The target is an ester cyclase from Celeribacter sp., possibly a single domain of the protein. Its site is largely helical, mixing acidic and hydrophobic side chains, with loops alongside. The binder is a 114-residue nanobody, numbered sequentially rather than by an antibody scheme.

Target: MTTAAALYQAFYDRVWVQGDIDAIDDYLTNDTASKGLLTDFSANAQDVKELVLAARAMLCEIACTVDVAVDADPWYWAHVTISGRHAKTMQPTDFTAQVMGRMEDGALVEVYNTVDLLSFFEKMGSLPENATALMLSGEQFD

Starting nanobody: QVQLVESGGGLVQAGGSLRLSCAASGSISGALSMGWYRQAPGKQRELVAAIFPNGTTYYADSVKGRFTLSRDNAKNTVYLQMNSLKPEDTAVYYCNVFGSRRYWGQGTQVTVSS

Modelled complex:
């Protein structure tokens, strides 16, 4: 098991699956720059706490799996699958994310995220089905 | 552009109660949360309580069971009812709206005397 796999599996399990928001402080600080969670936004530990709380309000039965992980000290990368159900309709959903973080003095100080939010919002009913294909064909949504 | 107007701070004896309010002016349609942070002297600002668009609330462990956050959607106002106050609750309390940006109030002092 790589350091990246152990790190990210523990992070996602404690924070996302178990909802232990204060566990974020074991991984991130208020000086952390985590990008890719919102457009043009750099999130520190407190920002990530609120983002996680907002997202977890939409889902239940959350599970996370690290699919592939790579150690490139001081950088640690993983591809993860997140699954769950819409909190109201119980409709199942899953989406993927990639996370690459630079470790410094026991904390992730610089993090890059790519989250498949289109797939997530399509499956949650917030976007029309096939939203990506529609937009590639020239459609625009309000 | 969101402006936050806070009220309700003050001096209170341990065991007492205070009710903070924060009214948001301007559009909060893109907000992910509204709530309260606090900052004690020499400490970092910490999240106390937040309410999300679906009505779900979060409370820090140190205030859970003693503080209650509520929202009046018609007025874009949140209220923090603080009961069983302890000297450790002494801090400047800041209203916060979080979304694509963070908006902060000016802060209101809460002082809990023994």
């Amino acid at each position: 098991m790589t350091t990246a796999a152990a790190l990210y599996q523990a992070f996602y399990d404690r924070v996302w699956v178990q909802g232990d928001i204060d566990a974020i402080d074991d991984y991130l600080t208020n000086d952390t720059a985590s990008k890719g969670l919102l457009t043009d936004f750099s999130a520190n530990a407190q920002d990530v706490k609120e983002l996680v709380l907002a997202a977890r309000a939409m889902l239940c039965e959350i599970a996370c799996t690290v699919d592939v992980a790579v150690d490139a000290d001081p950088w640690y990368w993983a591809h993860v699958t997140i699954s769950g159900r819409h909190a109201k309709t119980m409709q199942p959903t899953d989406f993927t994310a990639q996370v690459m973080g630079r470790m410094e003095d026991g904390a992730l100080v610089e993090v890059y995220n790519t989250v498949d939010l289109l797939s997530f919002f399509e499956k949650m009913g917030s976007l029309p089905e096939n939203a990506t294909a529609l937009m590639l064909s020239g459609e625009q949504f309000d | 552009q969101v402006q936050l107007v806070e009220s309700g701070g003050g001096l209170v004896q341990a065991g007492g109660s205070l009710r903070l309010s924060c009214a948001a002016s301007g559009s909060i349609s893109g907000a992910l949360s509204m709530g309260w942070y606090r900052q004690a002297p020499g400490k970092q600002r910490e999240l106390v309580a937040a309410i999300f668009p679906n009505g779900t609330t979060y409370y820090a462990d140190s205030v859970k069971g003693r503080f209650t956050l509520s929202r009046d959607n018609a007025k874009n106002t949140v209220y923090l009812q603080m009961n069983s106050l302890k000297p450790e609750d002494t801090a400047v309390y800041y209203c916060n709206v979080f979304g694509s940006r963070r908006y902060w109030g000016q802060g209101t002092q809460v002082t809990v005397s023994s």

Every structure and outcome here is computed, and no binding has been measured.

At the start, the binder's Ser33 and Tyr37 hydrogen-bond to target Glu50, and its Arg102 forms salt bridges with Asp47 and Glu50. From CDR2, Phe52 and Tyr58 rest against target Leu53, while Phe98 of CDR3 lies against the target's Phe41, Asp47, Glu50 and Leu51. All mutations are in the binder.

## Trial 1: F52H/R102K

F52H/R102K has a strongly unfavorable predicted effect on binding. Phe52 covers target Leu53 and Ala54, and Arg102 pairs with two target carboxylates. Histidine is more polar than phenylalanine, and lysine keeps the charge but cannot share out hydrogen bonds as arginine does. The variant has no reliable pose, and either mutation could be responsible.

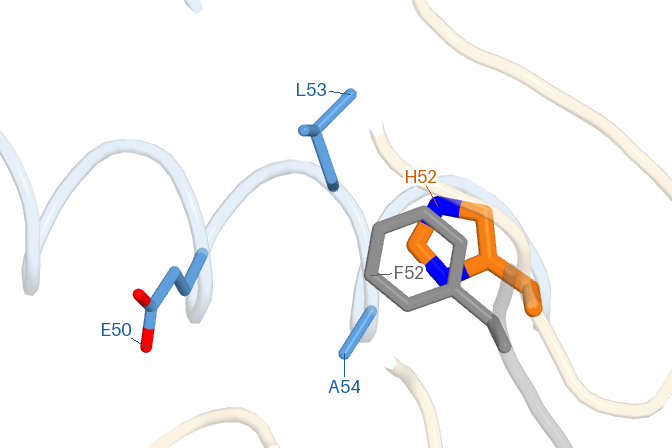
F52H beside target Glu50, Leu53 and Ala54, with the old side chain gray, the new one orange and target residues blue. Each close-up shows one of several predicted models, with close polar atoms joined by dashes; the text counts only contacts that most of the models share.

## Trial 2: N96D/R102L

If N96D/R102L goes ahead, the running best is expected to remain the better binder. In CDR3, Asn96 only grazes target Glu50. Aspartate would put a negative charge near that glutamate, just as leucine removes the Arg102 salt bridges. Both could hurt on an acidic patch, and the binder's placement becomes uncertain.

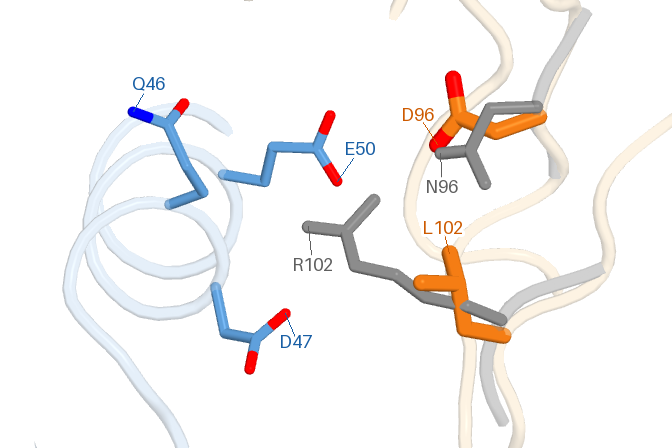
N96D/R102L laid onto the earlier design's pose, with target Gln46, Asp47 and Glu50.

## Trial 3: L32I

Per the model, binding after L32I moves sharply upward. In CDR1, Leu32 only skims target Leu38, Leu51 and Ala54, whereas Ile32 nestles against Leu38. Binder Leu47 and Phe52 gain contact with target Glu50, and Tyr58 hydrogen-bonds to target Asp22, although Asn54 loses its bond to the backbone of target Ala57. Branching closer to the main chain may seat the whole binder better. L32I becomes the running best.

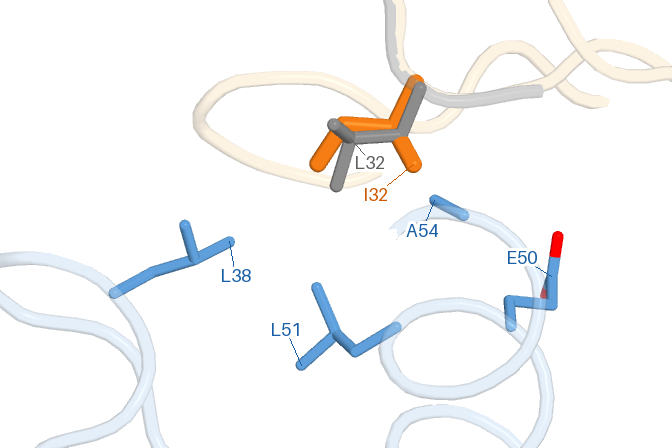
L32I with target Leu38, Glu50, Leu51 and Ala54.

## Trial 4: F52H/R102K

Made on the Ile32 background, F52H/R102K is predicted to reduce affinity severely. Phe52 now lies against target Glu50 as well as Leu53 and Ala54, and Arg102 still bridges Asp47 and Glu50. With both replaced, there is again no dependable pose, so Ile32 does not rescue this pair.

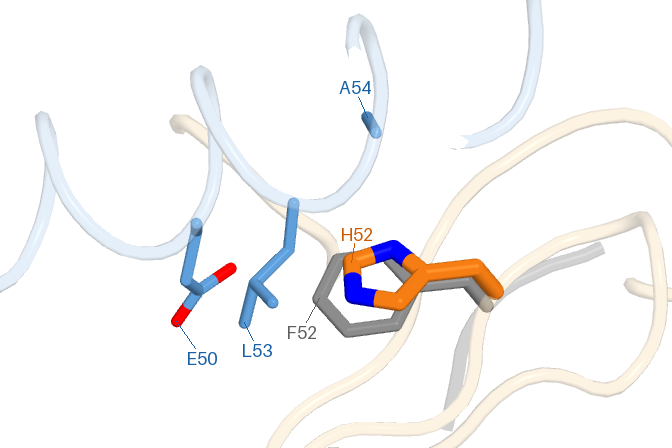
F52H with target Glu50, Leu53 and Ala54.

## Trial 5: S100F

The computed verdict on S100F is reduced binding. Ser100 in CDR3 brushes target Phe41, but the new ring finds no lasting partner. Binder Tyr37 gains packing against target Glu50 and Asn54 recovers its bond to Ala57, while the Phe52 contact with Glu50 and the Tyr58 bond to Asp22 disappear. The bulk seems to undo part of the fit gained with Ile32.

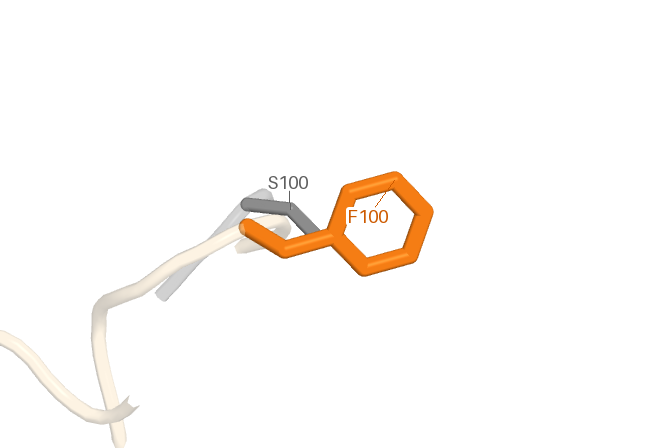
S100F, with no target residue close enough to be drawn.

## Trial 6: N96R

The predicted effect of N96R is highly unfavorable for binding. Asn96 sits at the edge of target Glu50, so a positive charge might seem complementary, yet no credible pose emerges. One possibility is that a long side chain crowds the binder residues already gathered around that glutamate.

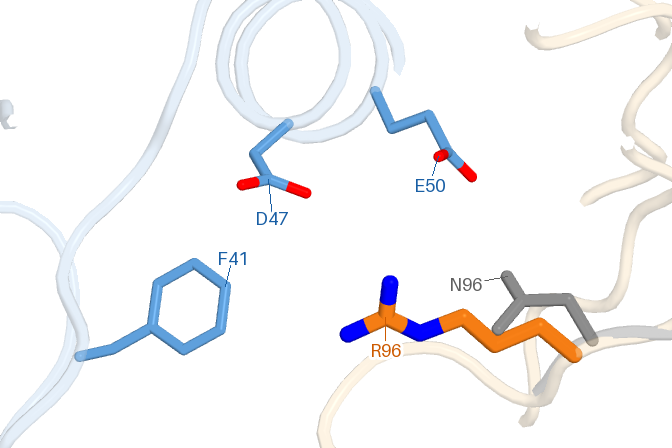
N96R laid onto the earlier design's pose, with target Phe41, Asp47 and Glu50.

## Trial 7: F52Y

Set against F52Y, the running best is still the better binder in the prediction. Tyr52 keeps the contacts with target Leu53 and Ala54 and trades packing against Glu50 for a hydrogen bond. Binder Asn54 comes to rest on target Ala57, but Leu47 loses its backbone bond to target Gln46, and Tyr58 its bond to Asp22. Accommodating the hydroxyl apparently costs more than it returns.

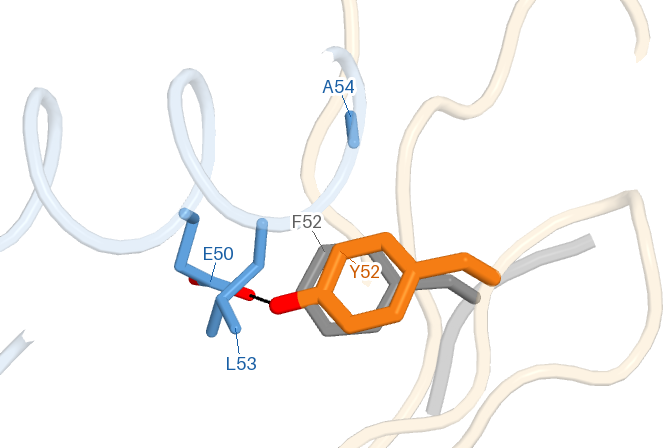
F52Y with target Glu50, Leu53 and Ala54.

## Trial 8: S100G/R101Q

Modelled binding after S100G/R101Q moves neither up nor down to any real extent. Both original CDR3 residues make only glancing contact with target Phe41. Gly100 skims Leu38 and Phe41, and Gln101 has no consistent contact. This stretch appears to contribute little, and the running best stays.

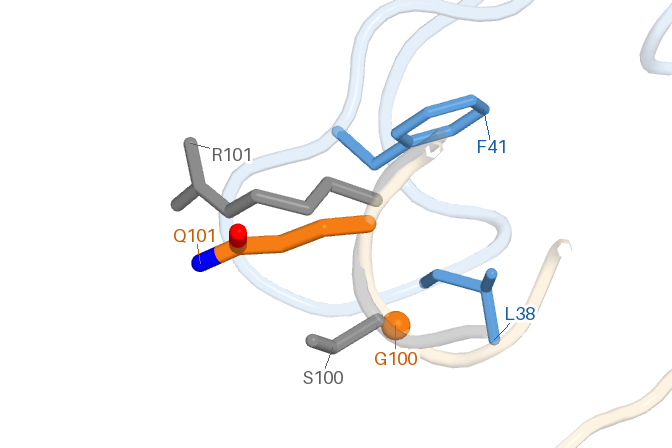
S100G/R101Q with target Leu38 and Phe41.

## Trial 9: F52W

For the binder in complex with the target, F52W is predicted to lower affinity greatly. Trp52 retains the contacts with target Glu50, Leu53 and Ala54 and adds a hydrogen bond to the Glu50 backbone. The contacts do not explain the loss, though the larger ring may fit poorly against the helix.

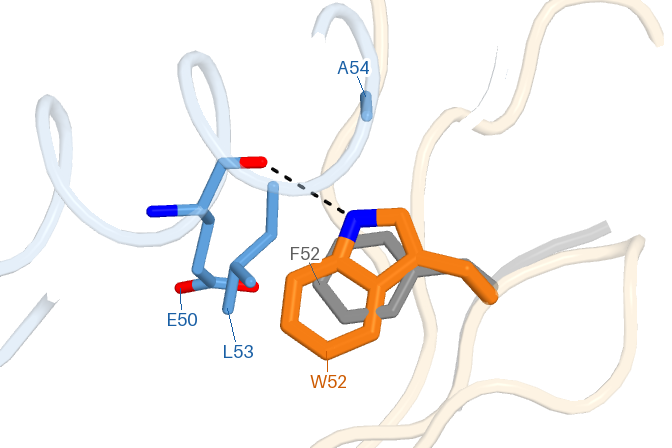
F52W with target Glu50, Leu53 and Ala54.

## Trial 10: F98L

The model's verdict on F98L is weaker binding. Phe98 spans the target's Leu38, Phe41, Asp47, Glu50 and Leu51, while leucine holds only Phe41 and Leu51. Binder Tyr37 gains packing against Glu50, but this hollow seems to need the breadth of a ring as well as hydrophobicity.

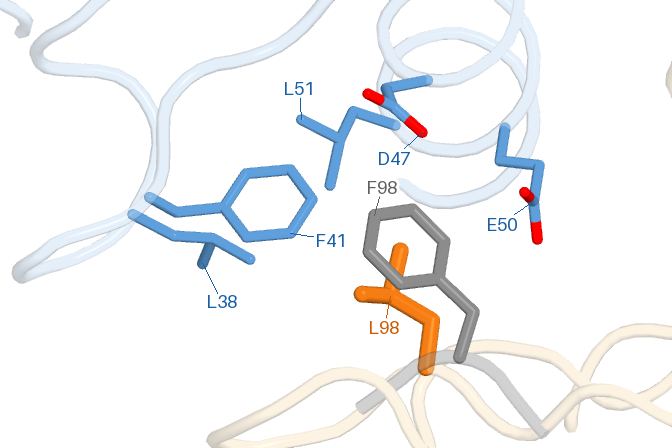
F98L with target Leu38, Phe41, Asp47, Glu50 and Leu51.

## Trial 11: F52V/T56A

F52V/T56A has a favorable computed effect on binding. In CDR2, Val52 gives up target Glu50 but keeps Leu53 and Ala54. Ala56 lightly meets target Leu53 and Ala57, where threonine had no stable contact. Binder Ile32 now also lies against target Leu51, Leu47 against Lys49, and Tyr58 against Ile21. Smaller side chains may let the surfaces settle closer, though neither mutation can be credited alone. Both join L32I in the running best.

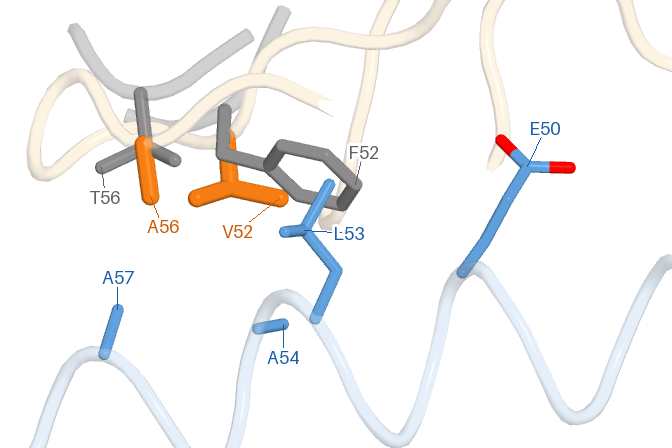
F52V/T56A with target Glu50, Leu53, Ala54 and Ala57.

## Trial 12: G99N

If G99N goes ahead, the running best is expected to be roughly matched as a binder. Glycine and asparagine at this CDR3 position both just brush target Leu38. The added amide finds no partner on the target, and the mutation is not kept.

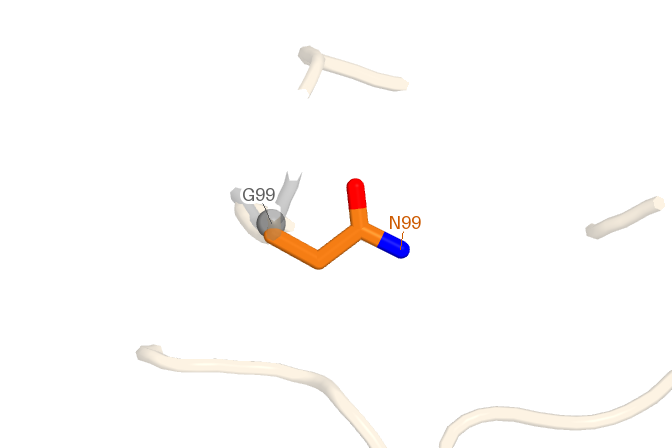
G99N, with no target residue close enough to be drawn.

## Trial 13: A56N/N96L

Per the model, binding after A56N/N96L falls steeply. Ala56 borders the target's nonpolar Leu53 and Ala57, while Asn96 borders its charged Glu50. Each replacement arguably brings the opposite polarity to its surroundings. The pose becomes unreliable, and the two effects cannot be separated.

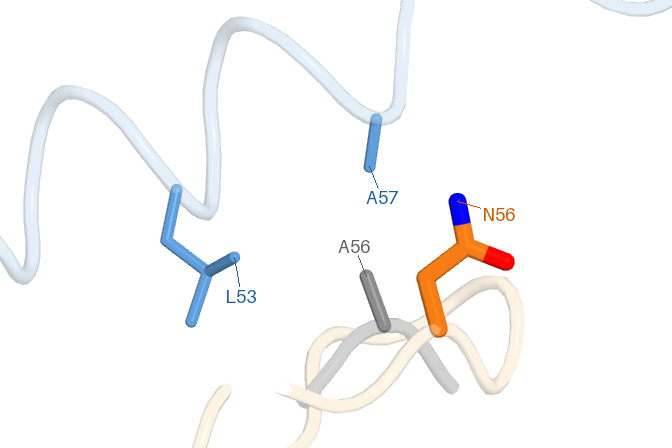
A56N with target Leu53 and Ala57.

## Trial 14: F98A

F98A is an affinity-reducing change in the prediction. Alanine abandons the hollow around target Leu38, Phe41 and Leu51 and retains only a faint contact with Glu50. Binder Ser33 gains packing against Glu50, which does not make up the loss. As with leucine, the likely cause is lost coverage.

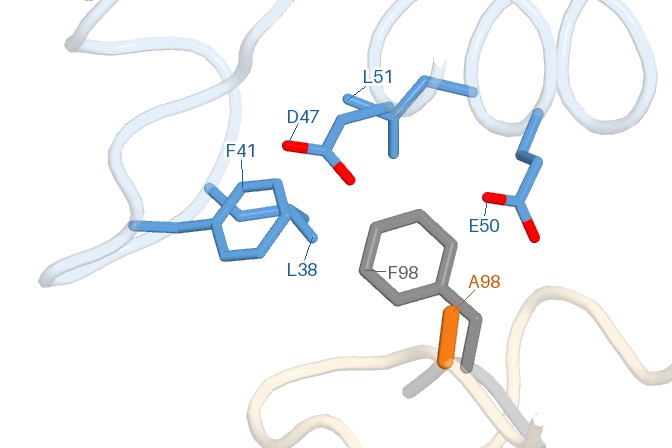
F98A with target Leu38, Phe41, Asp47, Glu50 and Leu51.

## Trial 15: Y58K

The predicted verdict on Y58K is reduced binding. Tyr58 lies across the target's Ile21, Asp22 and Leu53 and hydrogen-bonds to Asp22. Lysine offers only a salt bridge to Asp22, and binder Leu47 also loses its backbone bond to target Gln46 and its packing against Lys49 and Glu50. A charge pair appears to be a poor substitute for the ring.

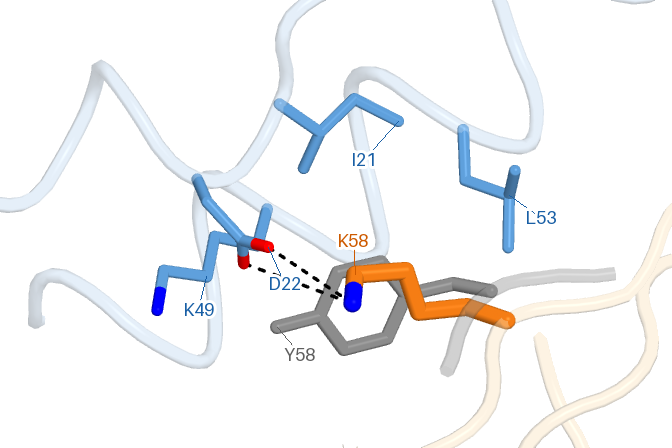
Y58K with target Ile21, Asp22, Lys49 and Leu53.

## Trial 16: S33N/Y58T

The modelled effect of S33N/Y58T on binding is very unfavorable. In CDR1, Asn33 preserves serine's hydrogen bond to target Glu50 and adds one to its backbone, but Thr58 reaches only target Leu53. Binder Ile32 loses its packing against target Leu51, Leu47 its packing against Gln46, and Lys64 its salt bridge with Asp22. Losing the tyrosine probably matters, although Asn33 may share the blame.

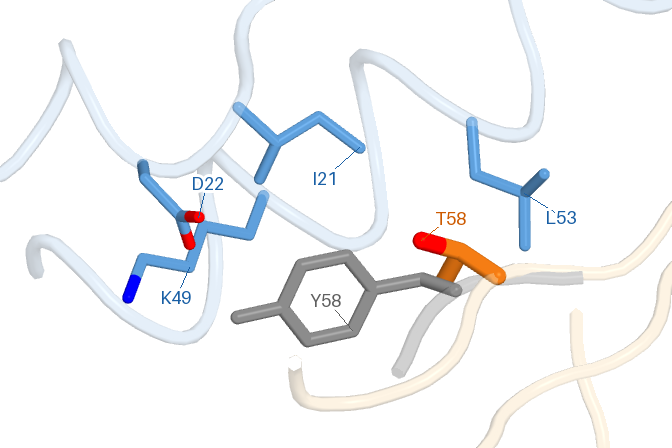
Y58T with target Ile21, Asp22, Lys49 and Leu53.

## Trial 17: T57I

With T57I, the running best is approximately matched in predicted binding. Either side chain at this CDR2 position only grazes target Leu53, so the added hydrophobicity seems to go unused. The mutation is not kept.

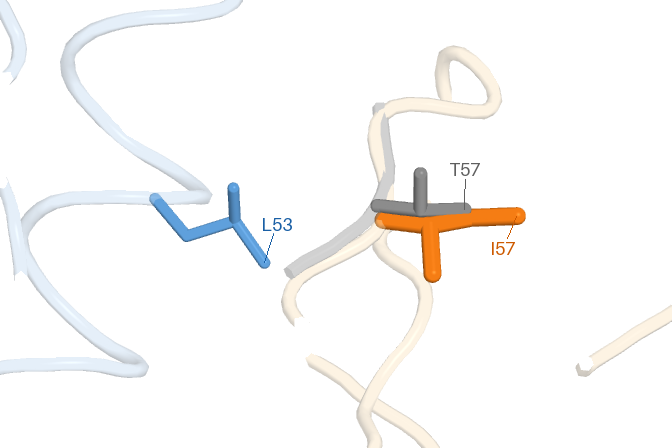
T57I with target Leu53.

## What the target wants

The best design carries L32I/F52V/T56A. It is predicted to bind far better than the starting nanobody, with a confidently modelled interface.

Final nanobody: QVQLVESGGGLVQAGGSLRLSCAASGSISGAISMGWYRQAPGKQRELVAAIVPNGATYYADSVKGRFTLSRDNAKNTVYLQMNSLKPEDTAVYYCNVFGSRRYWGQGTQVTVSS

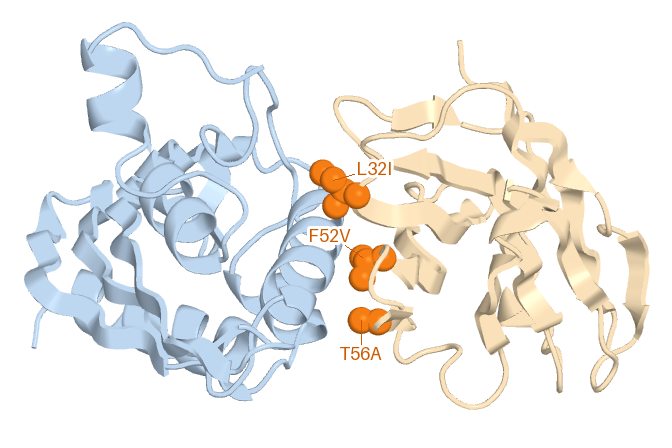
The final complex, with the target pale blue, the binder pale orange and side chains that differ from the start as orange spheres.

The predictions favor well-fitted hydrophobic contacts around a polar center. On the binder, they favor isoleucine at 32 against target Leu38 and Leu51, and phenylalanine at 98 beside Phe41. Tyrosine suits 58, where it covers target Ile21 and Leu53 while bonding to Asp22. Facing target Leu53, Ala54 and Ala57, they favor the small nonpolar pair Val52 and Ala56.

At the center, target Glu50 is held by the binder's Ser33, Tyr37 and Arg102, which also pairs with Asp47. These are reasonable to keep, though Tyr37 is never varied and the other two change only alongside another mutation. The binder's framework adds Leu47 along the helix, Gln44 at target Asn30 and Lys64 at target Asp22.

The predictions argue against enlarging the ring at 52, shrinking 98, removing the ring at 58 or placing phenylalanine at 100. Every variant that replaces Asn96 also fares worse, despite its slight contact. The other mutations tried at 57 and 99 to 101 make little difference. Above all, a new hydrogen bond or salt bridge is not favored when it comes at the expense of the surrounding fit.